# Substitutions in an antibody Fv against a UPF0033 domain-containing protein

Target, a UPF0033 domain-containing protein: MTHHLQVLGYVCPFPVVEAEKAMANLAPGDELVIDFDCTQATESLPRWAMQHGYRVTAFEQTGDAQWRIRIQKAS

Starting Fv: VH: QVQLVQSGAEVKKPGASVKVSCKAFGYTFTYYVIHWVRQAPGQGLEWVGWIDPEDGKTRYAQKFQGRVTMTRDTSISTAYMELSRLRSDDTAVYYCARLRFIFGYRYDSWGQGTMVTVSS VL: DIQMTQSPSSVSASVGDRVTIACQASQYIDSFLNWYQQRPGKAPQLLIYKASTLQSGVPSRFSGSGSGTDFTLTINSLQPEDFATYYCQQNDNYPWTFGGGTKLEIK

In silico complex, binder last:
């Protein structure tokens, strides 16, 4: 199951805060797709995923200072 | 310019402990995770674990669990790896490496290595 | 643990040659595979990450390909500074593991 989280316009650390809330409600194997535009989140989101053992399955730039990261909740 | 500078070579007896330091320059130390990787003489590379300098969280490879401790001192931008109850097969060069996250995990900067020799 | 098998363990080649190095994972790792170069007496240096993305500052004669379990590093038009040992590394699952290395020697 894929959950989409839109956090365009959120300043750090709030993209990570919202990602934590969203991930808590997901089952193992589910994916969280995050759209964000805070430059610091390009490092802090995958770092957060690494700390929790989540798997980053995609990470792309989607526009001027705009990115998308796909994170799978580990089983 | 990003640089990781490690402490000097160590010679230890079996059963002792060693603490290797890794001082970071040219970037904000708390923004990136430090991994430790070792290489026995003439052998390949082996992951030991990581420390996140921001909050001090660690993860260790299972074979080192209970013998390795990773710490950091953010006031001097320095990470530490301590390995206890040393055995001859712990003889290796120990590297610290900075983990980069954006678009894929990778070690984009490595320390020069610290040779630890364990001999009776 | 994911075992990474490199072949060959060593290769002799001449300047200007094209060299390929293989790396195989014991289970599916998508493209979570990096290549490092280690010159004698030096720390490893990153060449390629995410199977095929060239690290900044690495010459374009290096390329990586593959996904799933089978990966290849290719060096086109070998230069004198390319004589080193090459390691693949998976970062899909902990513990992160390296291949046994491929030593590239001058013929």
């Amino acid at each position: 199951m894929t959950h989409h989280l839109q956090v365009l316009g959120y300043v750090c650390p709030f993209p990570v805060v919202e990602a934590e809330k969203a991930m808590a409600n997901l089952a193992p194997g589910d994916e969280l797709v995050i759209d964000f535009d805070c430059t610091q989140a390009t490092e802090s989101l995958p770092r957060w995923a690494m700390q929790h053992g989540y798997r980053v399955t995609a990470f792309e730039q989607t526009g001027d200072a705009q990115w998308r990261i796909r994170i799978q909740k580990a089983s | 310019q990003v640089q990781l500078v490690q402490s000097g070579a160590e010679v230890k007896k079996p059963g002792a402990s060693v603490k290797v330091s890794c001082k970071a320059f040219g970037y904000t130390f708390t923004y990136y995770v430090i991994h430790w990787v070792r290489q026995a003489p003439g052998q390949g590379l082996e992951w030991v674990g990581w420390i996140d300098p921001e909050d001090g969280k660690t993860r260790y490879a299972q074979k080192f669990q209970g013998r390795v401790t990773m710490t950091r001192d953010t006031s001097i931008s320095t990470a530490y790896m301590e390995l206890s109850r040393l055995r001859s097969d712990d003889t290796a060069v120990y590297y610290c490496a900075r983990l980069r996250f954006i678009f894929g995990y990778r070690y984009d900067s490595w320390g020069q290595g610290t040779m630890v020799t364990v001999s009776s | 643990d994911i075992q990474m098998t490199q072949s060959p363990s060593s290769v002799s080649a001449s300047v200007g040659d094209r060299v390929t190095i293989a790396c195989q994972a014991s289970q599916y790792i998508d493209s979570f595979l990096n290549w490092y170069q280690q010159r004698p007496g030096k720390a490893p240096q990153l060449l390629i990450y995410k199977a095929s993305t060239l690290q900044s500052g690495v010459p374009s004669r290096f390329s990586g390909s593959g996904s799933g379990t089978d990966f290849t590093l290719t060096i086109n038009s070998l230069q004198p500074e390319d004589f080193a040992t090459y390691y693949c590394q998976q970062n899909d699952n902990y513990p992160w593991t390296f291949g046994g290395g491929t030593k590239l020697e001058i013929k």

The site has a helical part, including target T42, E43, P46, R47, M50 and Q51, and a strand part, including R55, V56, T57, F59, E60 and W67. In the starting design, VH covers the helical part and reaches the strands with CDR-H3, while VL sits around target R55.

Binder residues are marked VH or VL, and numbering is sequential along each chain. Every structure and binding outcome here comes from computation rather than experiment. Each mutant is compared with the parent, meaning the best design so far.

## VH K57 to F and I102 to N

This mutant changes VH K to F at position 57 and I to N at position 102. The lysine grazes target Q51, while the isoleucine packs against target T42, E43 and F59. Predicted binding is about the same, so the parent stays. VH F57 remains peripheral, and VH N102 loses target F59 but gains a backbone hydrogen bond to E43, perhaps an even trade.

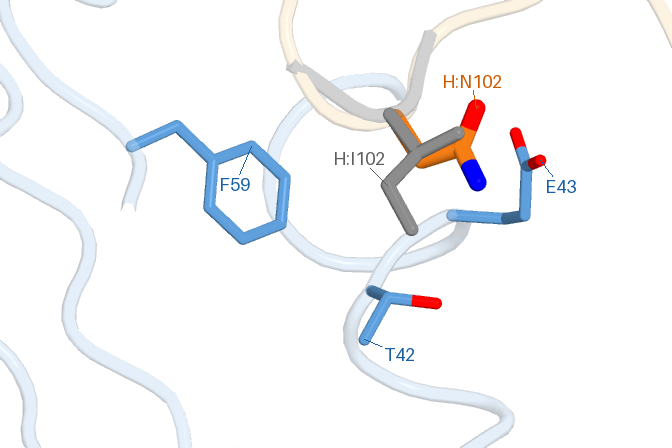
VH I102 to N beside target T42, E43 and F59, with the old side chain gray, the new one orange and target residues blue. Only one of the repeated predictions is pictured each time, with dashes for its possible hydrogen bonds; the description keeps to bonds found in a majority of the models.

## VH D52 to W and K57 to N

In CDR-H2, VH D52 forms a salt bridge with target R47 and a hydrogen bond to Q51, which VH K57 only brushes. Substituting D to W at position 52 and K to N at position 57 is predicted to be very harmful. No reliable pose emerges. A bulky indole plausibly cannot replace the carboxylate, though the substitutions are not separated.

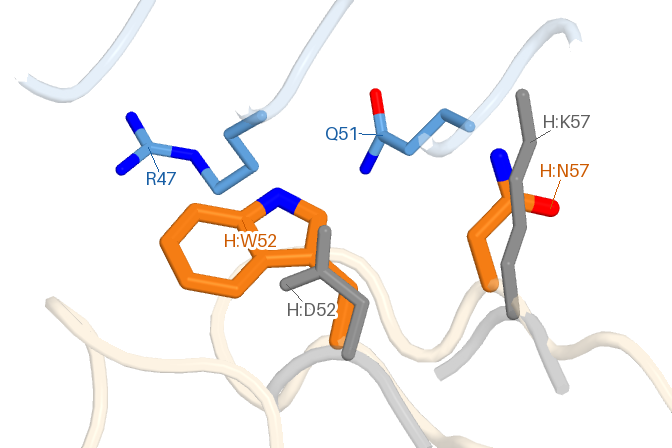
VH D52 to W and K57 to N, with target R47 and Q51.

## VH D52 to E and R100 to Q

Here VH takes D to E at position 52 and R to Q at position 100, where the old residues pair with target R47 and E43 respectively. Predicted binding is far weaker, and the Fv's placement is uncertain. Glutamate keeps the charge but may be too long, while glutamine cannot form a salt bridge. Either could be responsible.

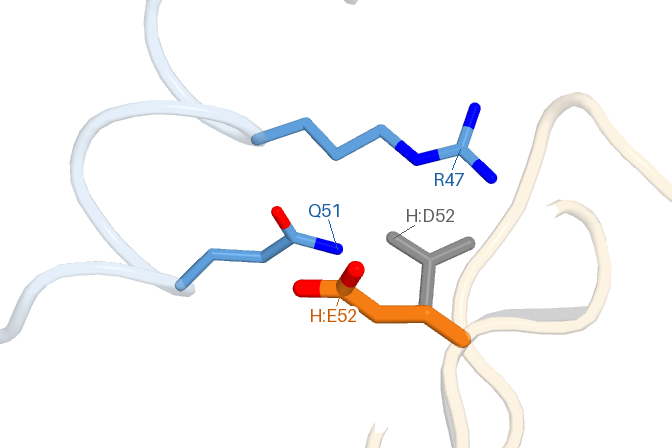
VH D52 to E, laid onto the parent's pose, with target R47 and Q51.

## VH F101 to E and Y105 to M

The VH substitutions are F to E at position 101 and Y to M at position 105. The phenylalanine lies against target E43, P46 and R47; the tyrosine touches target P46 and M50 and hydrogen-bonds to the P46 backbone. The pair is predicted to be severely harmful and yields no dependable pose. Losing both rings probably strips away packing, and the new acid may repel target E43.

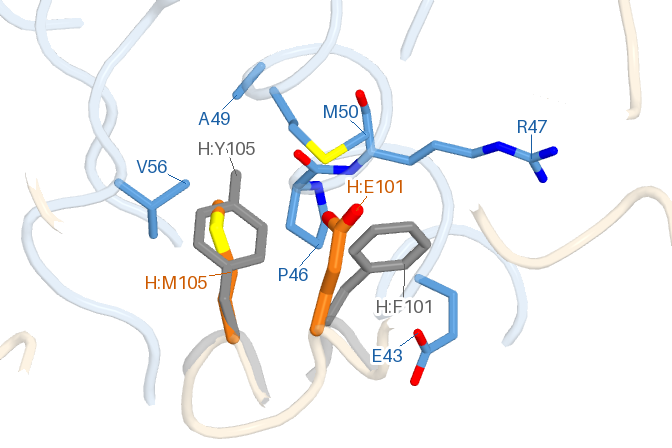
VH F101 to E and Y105 to M, laid onto the parent's pose, with target E43, P46, R47 and M50.

## VH K57 to G and F103 to M

VH K to G at position 57, on the fringe of target Q51, accompanies VH F to M at position 103, whose ring rests on target F59, E60 and W67. The result is much weaker predicted binding. Without a trustworthy pose, contacts cannot explain it. Glycine might loosen CDR-H2, or flexible methionine might fit the strands poorly.

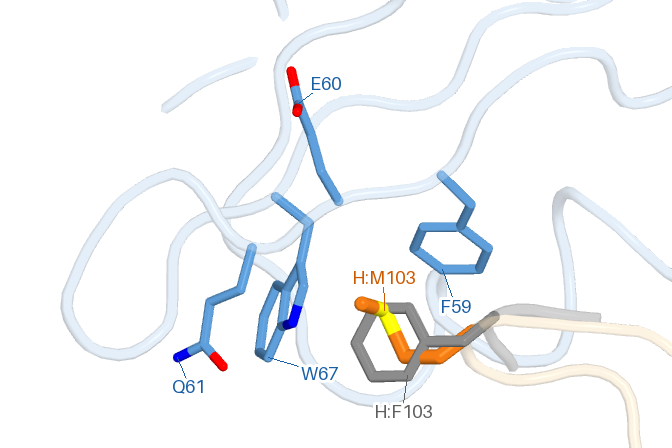
VH F103 to M, with target F59, E60, Q61 and W67.

## VH D52 to H and VL D30 to Q

This mutant combines VH D to H at position 52 with VL D to Q at position 30. The aspartates form salt bridges with target R47 and R55 respectively. Replacing them is predicted to be very harmful, leaving the complex poorly defined. Lost charge pairing is a likely cause, at either arginine or both.

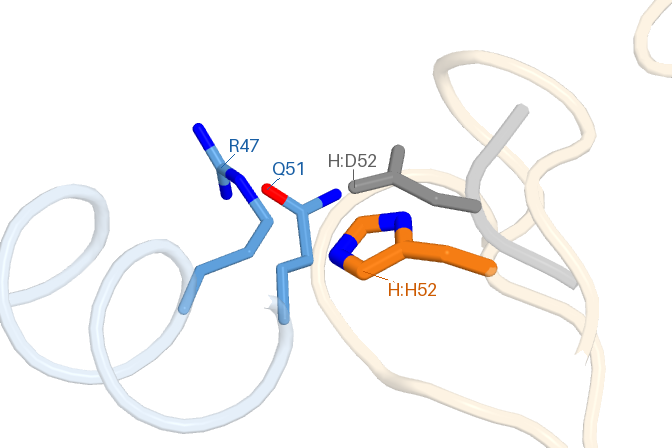
VH D52 to H, with target R47 and Q51.

## VH D52 to S and I102 to L

VH D to S at position 52 alters the partner of target R47 and Q51, and VH I to L at position 102 alters the residue on target T42, E43 and F59. Predicted binding is far weaker, with no settled pose. Leucine is a conservative change, so suspicion falls on the aspartate. Every mutant lacking it fares badly, although each carries another substitution.

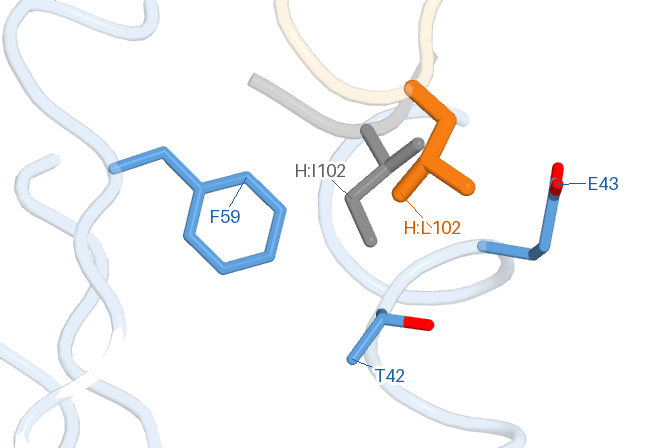
VH I102 to L, with target T42, E43 and F59.

## VH F103 to I

On its own, VH F to I at position 103 replaces the ring lying on target F59, E60 and W67. It is predicted to be harmless, but brings no gain and is not kept. Isoleucine holds target F59 and E60 while losing W67, which suggests that hydrophobic packing here need not be aromatic.

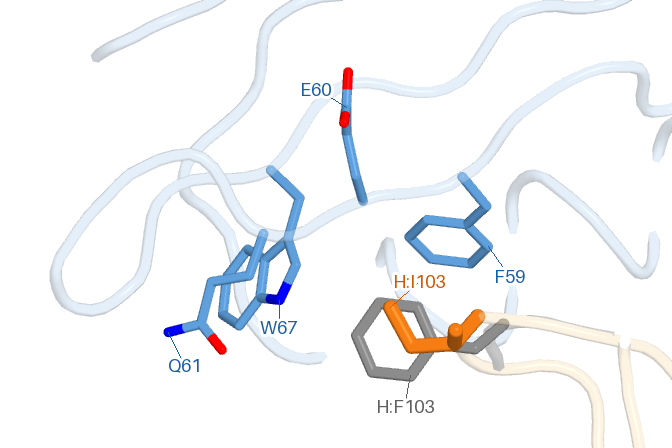
VH F103 to I, with target F59, E60, Q61 and W67.

## VL F32 to R and Y94 to F

VL takes F to R at position 32 and Y to F at position 94. The old phenylalanine covers target R55, V56 and T57, and the tyrosine hardly reaches target M50. Predicted binding is stronger, and this mutant becomes the parent.

VL R32 hydrogen-bonds to the backbone of target V56 and packs against R55 despite their like charges. VL F94, lacking the hydroxyl, settles against the nonpolar target M50. Either the hydrogen bond or the added packing could account for the gain.

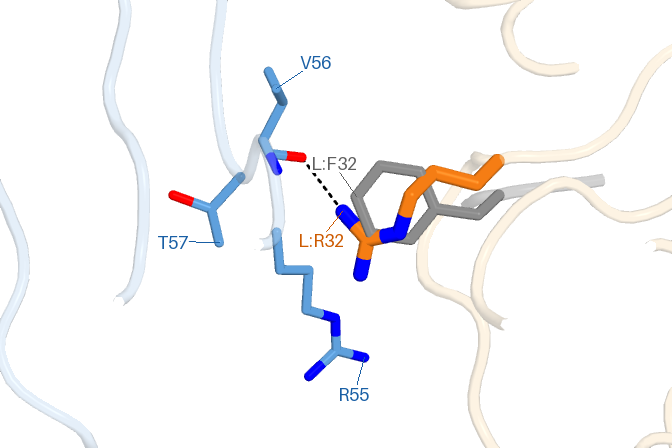
VL F32 to R, with target R55, V56 and T57.

## VH F103 to Y

In the new parent, VH F103 touches target F59, E60, Q61 and W67. Changing F to Y at position 103 leaves predicted binding essentially unchanged, so phenylalanine stays. Tyrosine keeps most of the packing and hydrogen-bonds to target Q61 and W67, which may only repay the cost of taking its hydroxyl out of water.

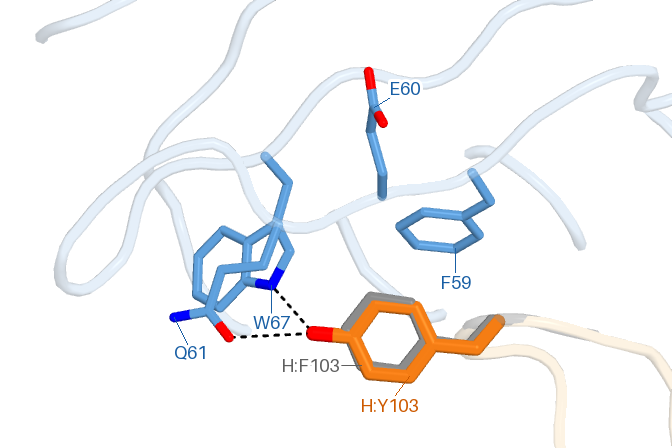
VH F103 to Y, with target F59, E60, Q61 and W67.

## VH F101 to K and F103 to H

VH F to K at position 101 replaces the ring on target E43, P46 and R47, and VH F to H at position 103 replaces the one by target F59 and W67. Together they are predicted to be highly harmful. The pose is unreliable, but both side chains are more polar and probably suit these packing sites poorly.

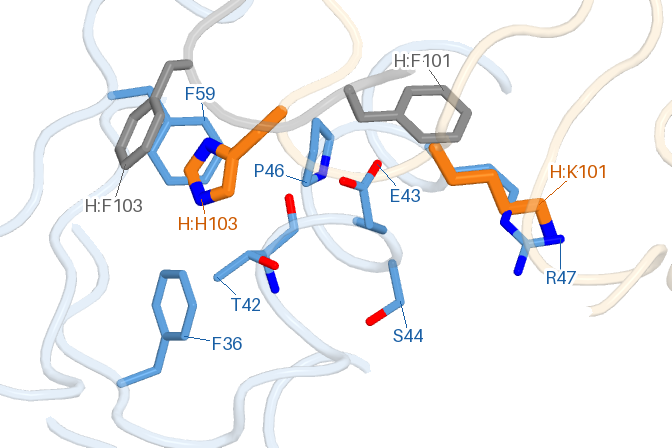
VH F101 to K and F103 to H, laid onto the parent's pose, with target E43, P46, R47 and F59.

## VL R32 to H and D92 to Q

The VL substitutions are R to H at position 32 and D to Q at position 92. The arginine contacts target R55 and the V56 backbone, and the aspartate pairs with target R55. Predicted binding barely moves, and the parent is retained. VL H32 keeps the backbone hydrogen bond and touches target T57, while VL Q92 packs against target R55. Relieving a repulsion may offset losing a salt bridge.

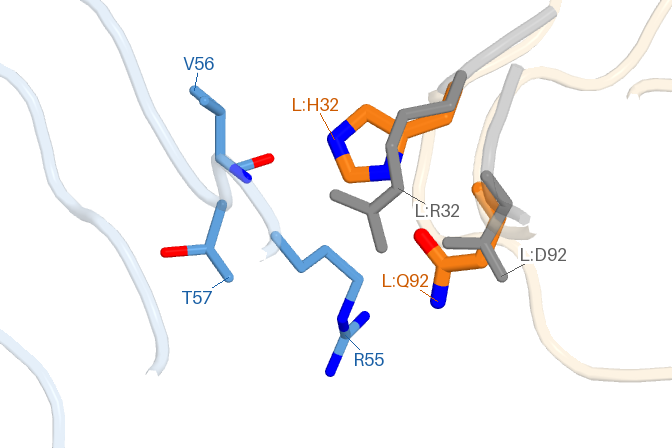
VL R32 to H and D92 to Q, with target R55, V56 and T57.

## VH K57 to F and I102 to S

VH K to F at position 57, beside target Q51, now comes with VH I to S at position 102, where isoleucine contacts target T42, E43 and F59. The combination is predicted to be helpful, and both substitutions are carried forward.

VH F57 makes no consistent contact. VH S102 touches target T42 and hydrogen-bonds to E43 through both backbone and side chain. The earlier asparagine made only the backbone bond, so the hydroxyl is the likelier source of the gain, though the parent has changed and serine is not tested alone.

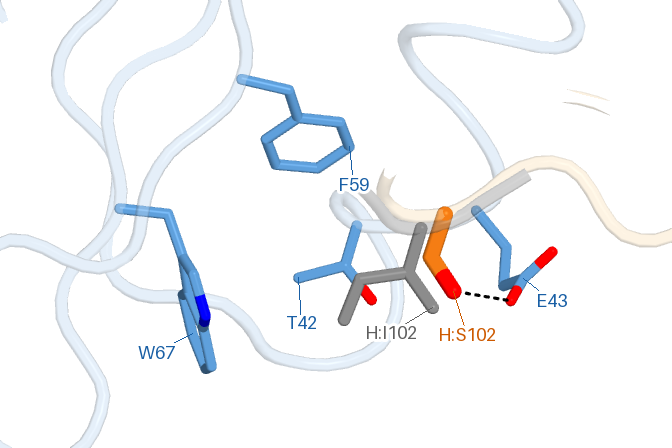
VH I102 to S, with target T42, E43, F59 and W67.

## VH F103 to V and VL W96 to L

This mutant pairs VH F to V at position 103 with VL W to L at position 96. The phenylalanine sits on target F59, E60 and W67, and the tryptophan on target M50. Predicted binding is much weaker. Valine only skims target F59, and leucine has no stable contact. VH S102 also loses its side-chain bond to target E43, and VL R32 shifts from target R55 and V56 to the T57 backbone. Shrinking both side chains seems to unsettle the wider interface.

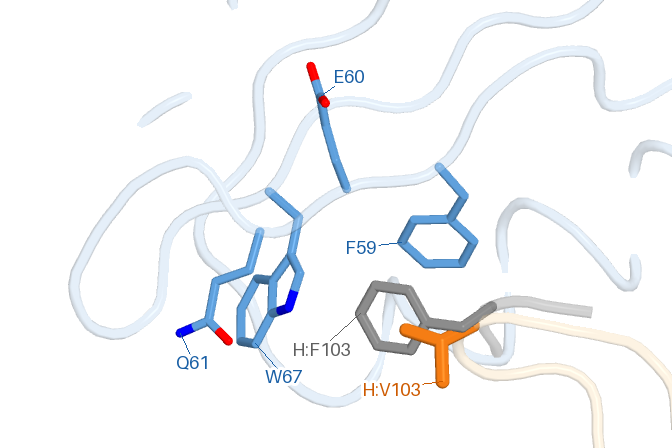
VH F103 to V, with target F59, E60, Q61 and W67.

## VH F101 to K

VH F to K at position 101 now comes alone, replacing a ring that spans target E43, P46, R47 and M50. It is predicted to be very harmful, and no convincing pose remains. This substitution therefore suffices for a large loss, probably by removing broad packing and bringing positive charge near target R47.

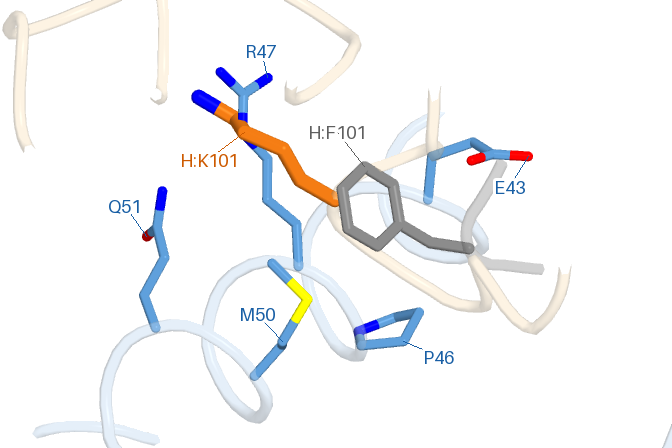
VH F101 to K, laid onto the parent's pose, with target E43, P46, R47, M50 and Q51.

## VH V33 to T and VL R32 to S

VH V to T at position 33, which touches target M50, joins VL R to S at position 32, which contacts target R55 and V56. The pair is predicted to be harmless but is not adopted. Threonine, shaped like valine, keeps its contact, whereas serine makes no lasting one. Nearby changes may compensate: VL D30 gains a salt bridge to target R55, and VH D55 takes over the hydrogen bond to target Q51 from VH D52.

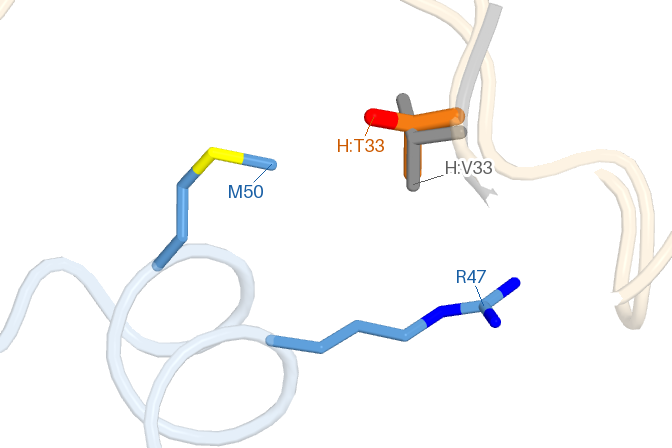
VH V33 to T, with target R47 and M50.

## VH E54 to D

VH E54 forms a salt bridge with target R47. With E to D at position 54, predicted binding is about level, and the parent stands. The shorter acid scarcely reaches the arginine, so this bridge appears dispensable, perhaps because VH D52 already supplies a countercharge.

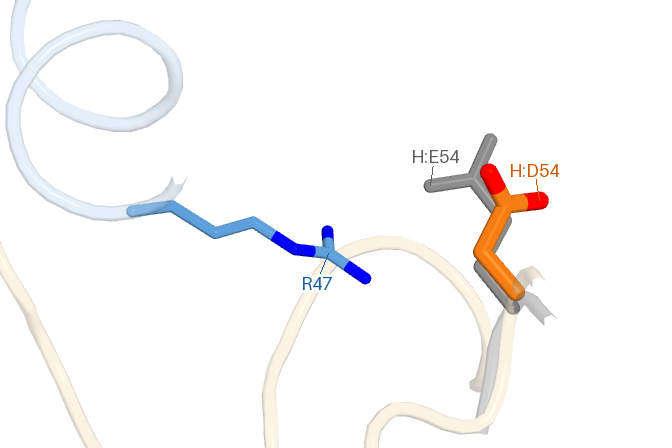
VH E54 to D, with target R47.

## VH W50 to Y

VH W to Y at position 50 replaces an indole lying against target M50 and Q51. Predicted binding is stronger, making this mutant the parent. Tyrosine retains only the contact with target M50. The smaller ring may fit more comfortably, but the contacts do not explain the gain.

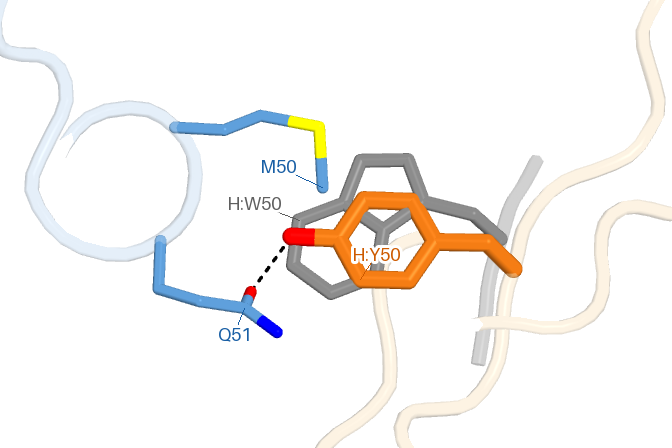
VH W50 to Y, with target M50 and Q51.

## The final design

The best design overall: VH: QVQLVQSGAEVKKPGASVKVSCKAFGYTFTYYVIHWVRQAPGQGLEWVGYIDPEDGFTRYAQKFQGRVTMTRDTSISTAYMELSRLRSDDTAVYYCARLRFSFGYRYDSWGQGTMVTVSS VL: DIQMTQSPSSVSASVGDRVTIACQASQYIDSRLNWYQQRPGKAPQLLIYKASTLQSGVPSRFSGSGSGTDFTLTINSLQPEDFATYYCQQNDNFPWTFGGGTKLEIK

It carries VH Y50, F57 and S102 with VL R32 and F94. Its predicted binding is far stronger than that of the starting Fv, and its interface is modelled with confidence.

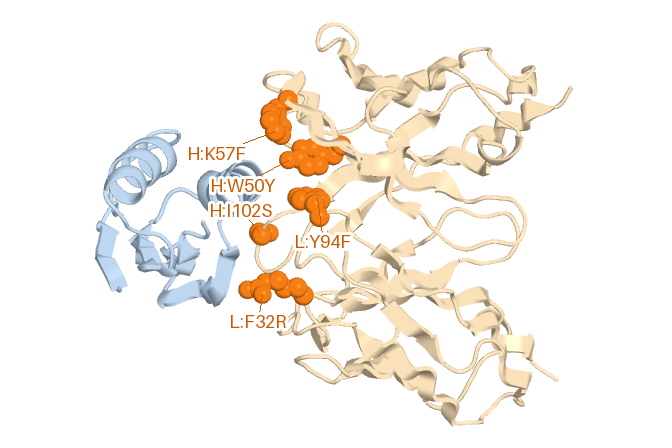
The whole final complex, with the target pale blue, the binder pale orange and side chains that differ from the start as orange spheres.

## What this target wants from a binder

The predictions favor aromatic packing around target P46 and M50, supplied by VH F101, Y105 and Y50 and by VL F94 and W96. Polar partners flank that patch. Target R47 and Q51 appear to want a short acid at VH 52, while target E43 is served by VH R100 and a small hydrogen-bond donor at VH 102.

On the strands, VH 103 suits a substantial, largely hydrophobic side chain, with F, Y and I performing alike. The VL contacts around target R55 are more forgiving, as is the length of the acid at VH 54.

The clearest thing to avoid is lysine at VH 101. On the less direct evidence of paired substitutions, the predictions also disfavor replacing VH D52, removing the rings at VH 101 and 105, or shrinking VH 103 and VL 96 together.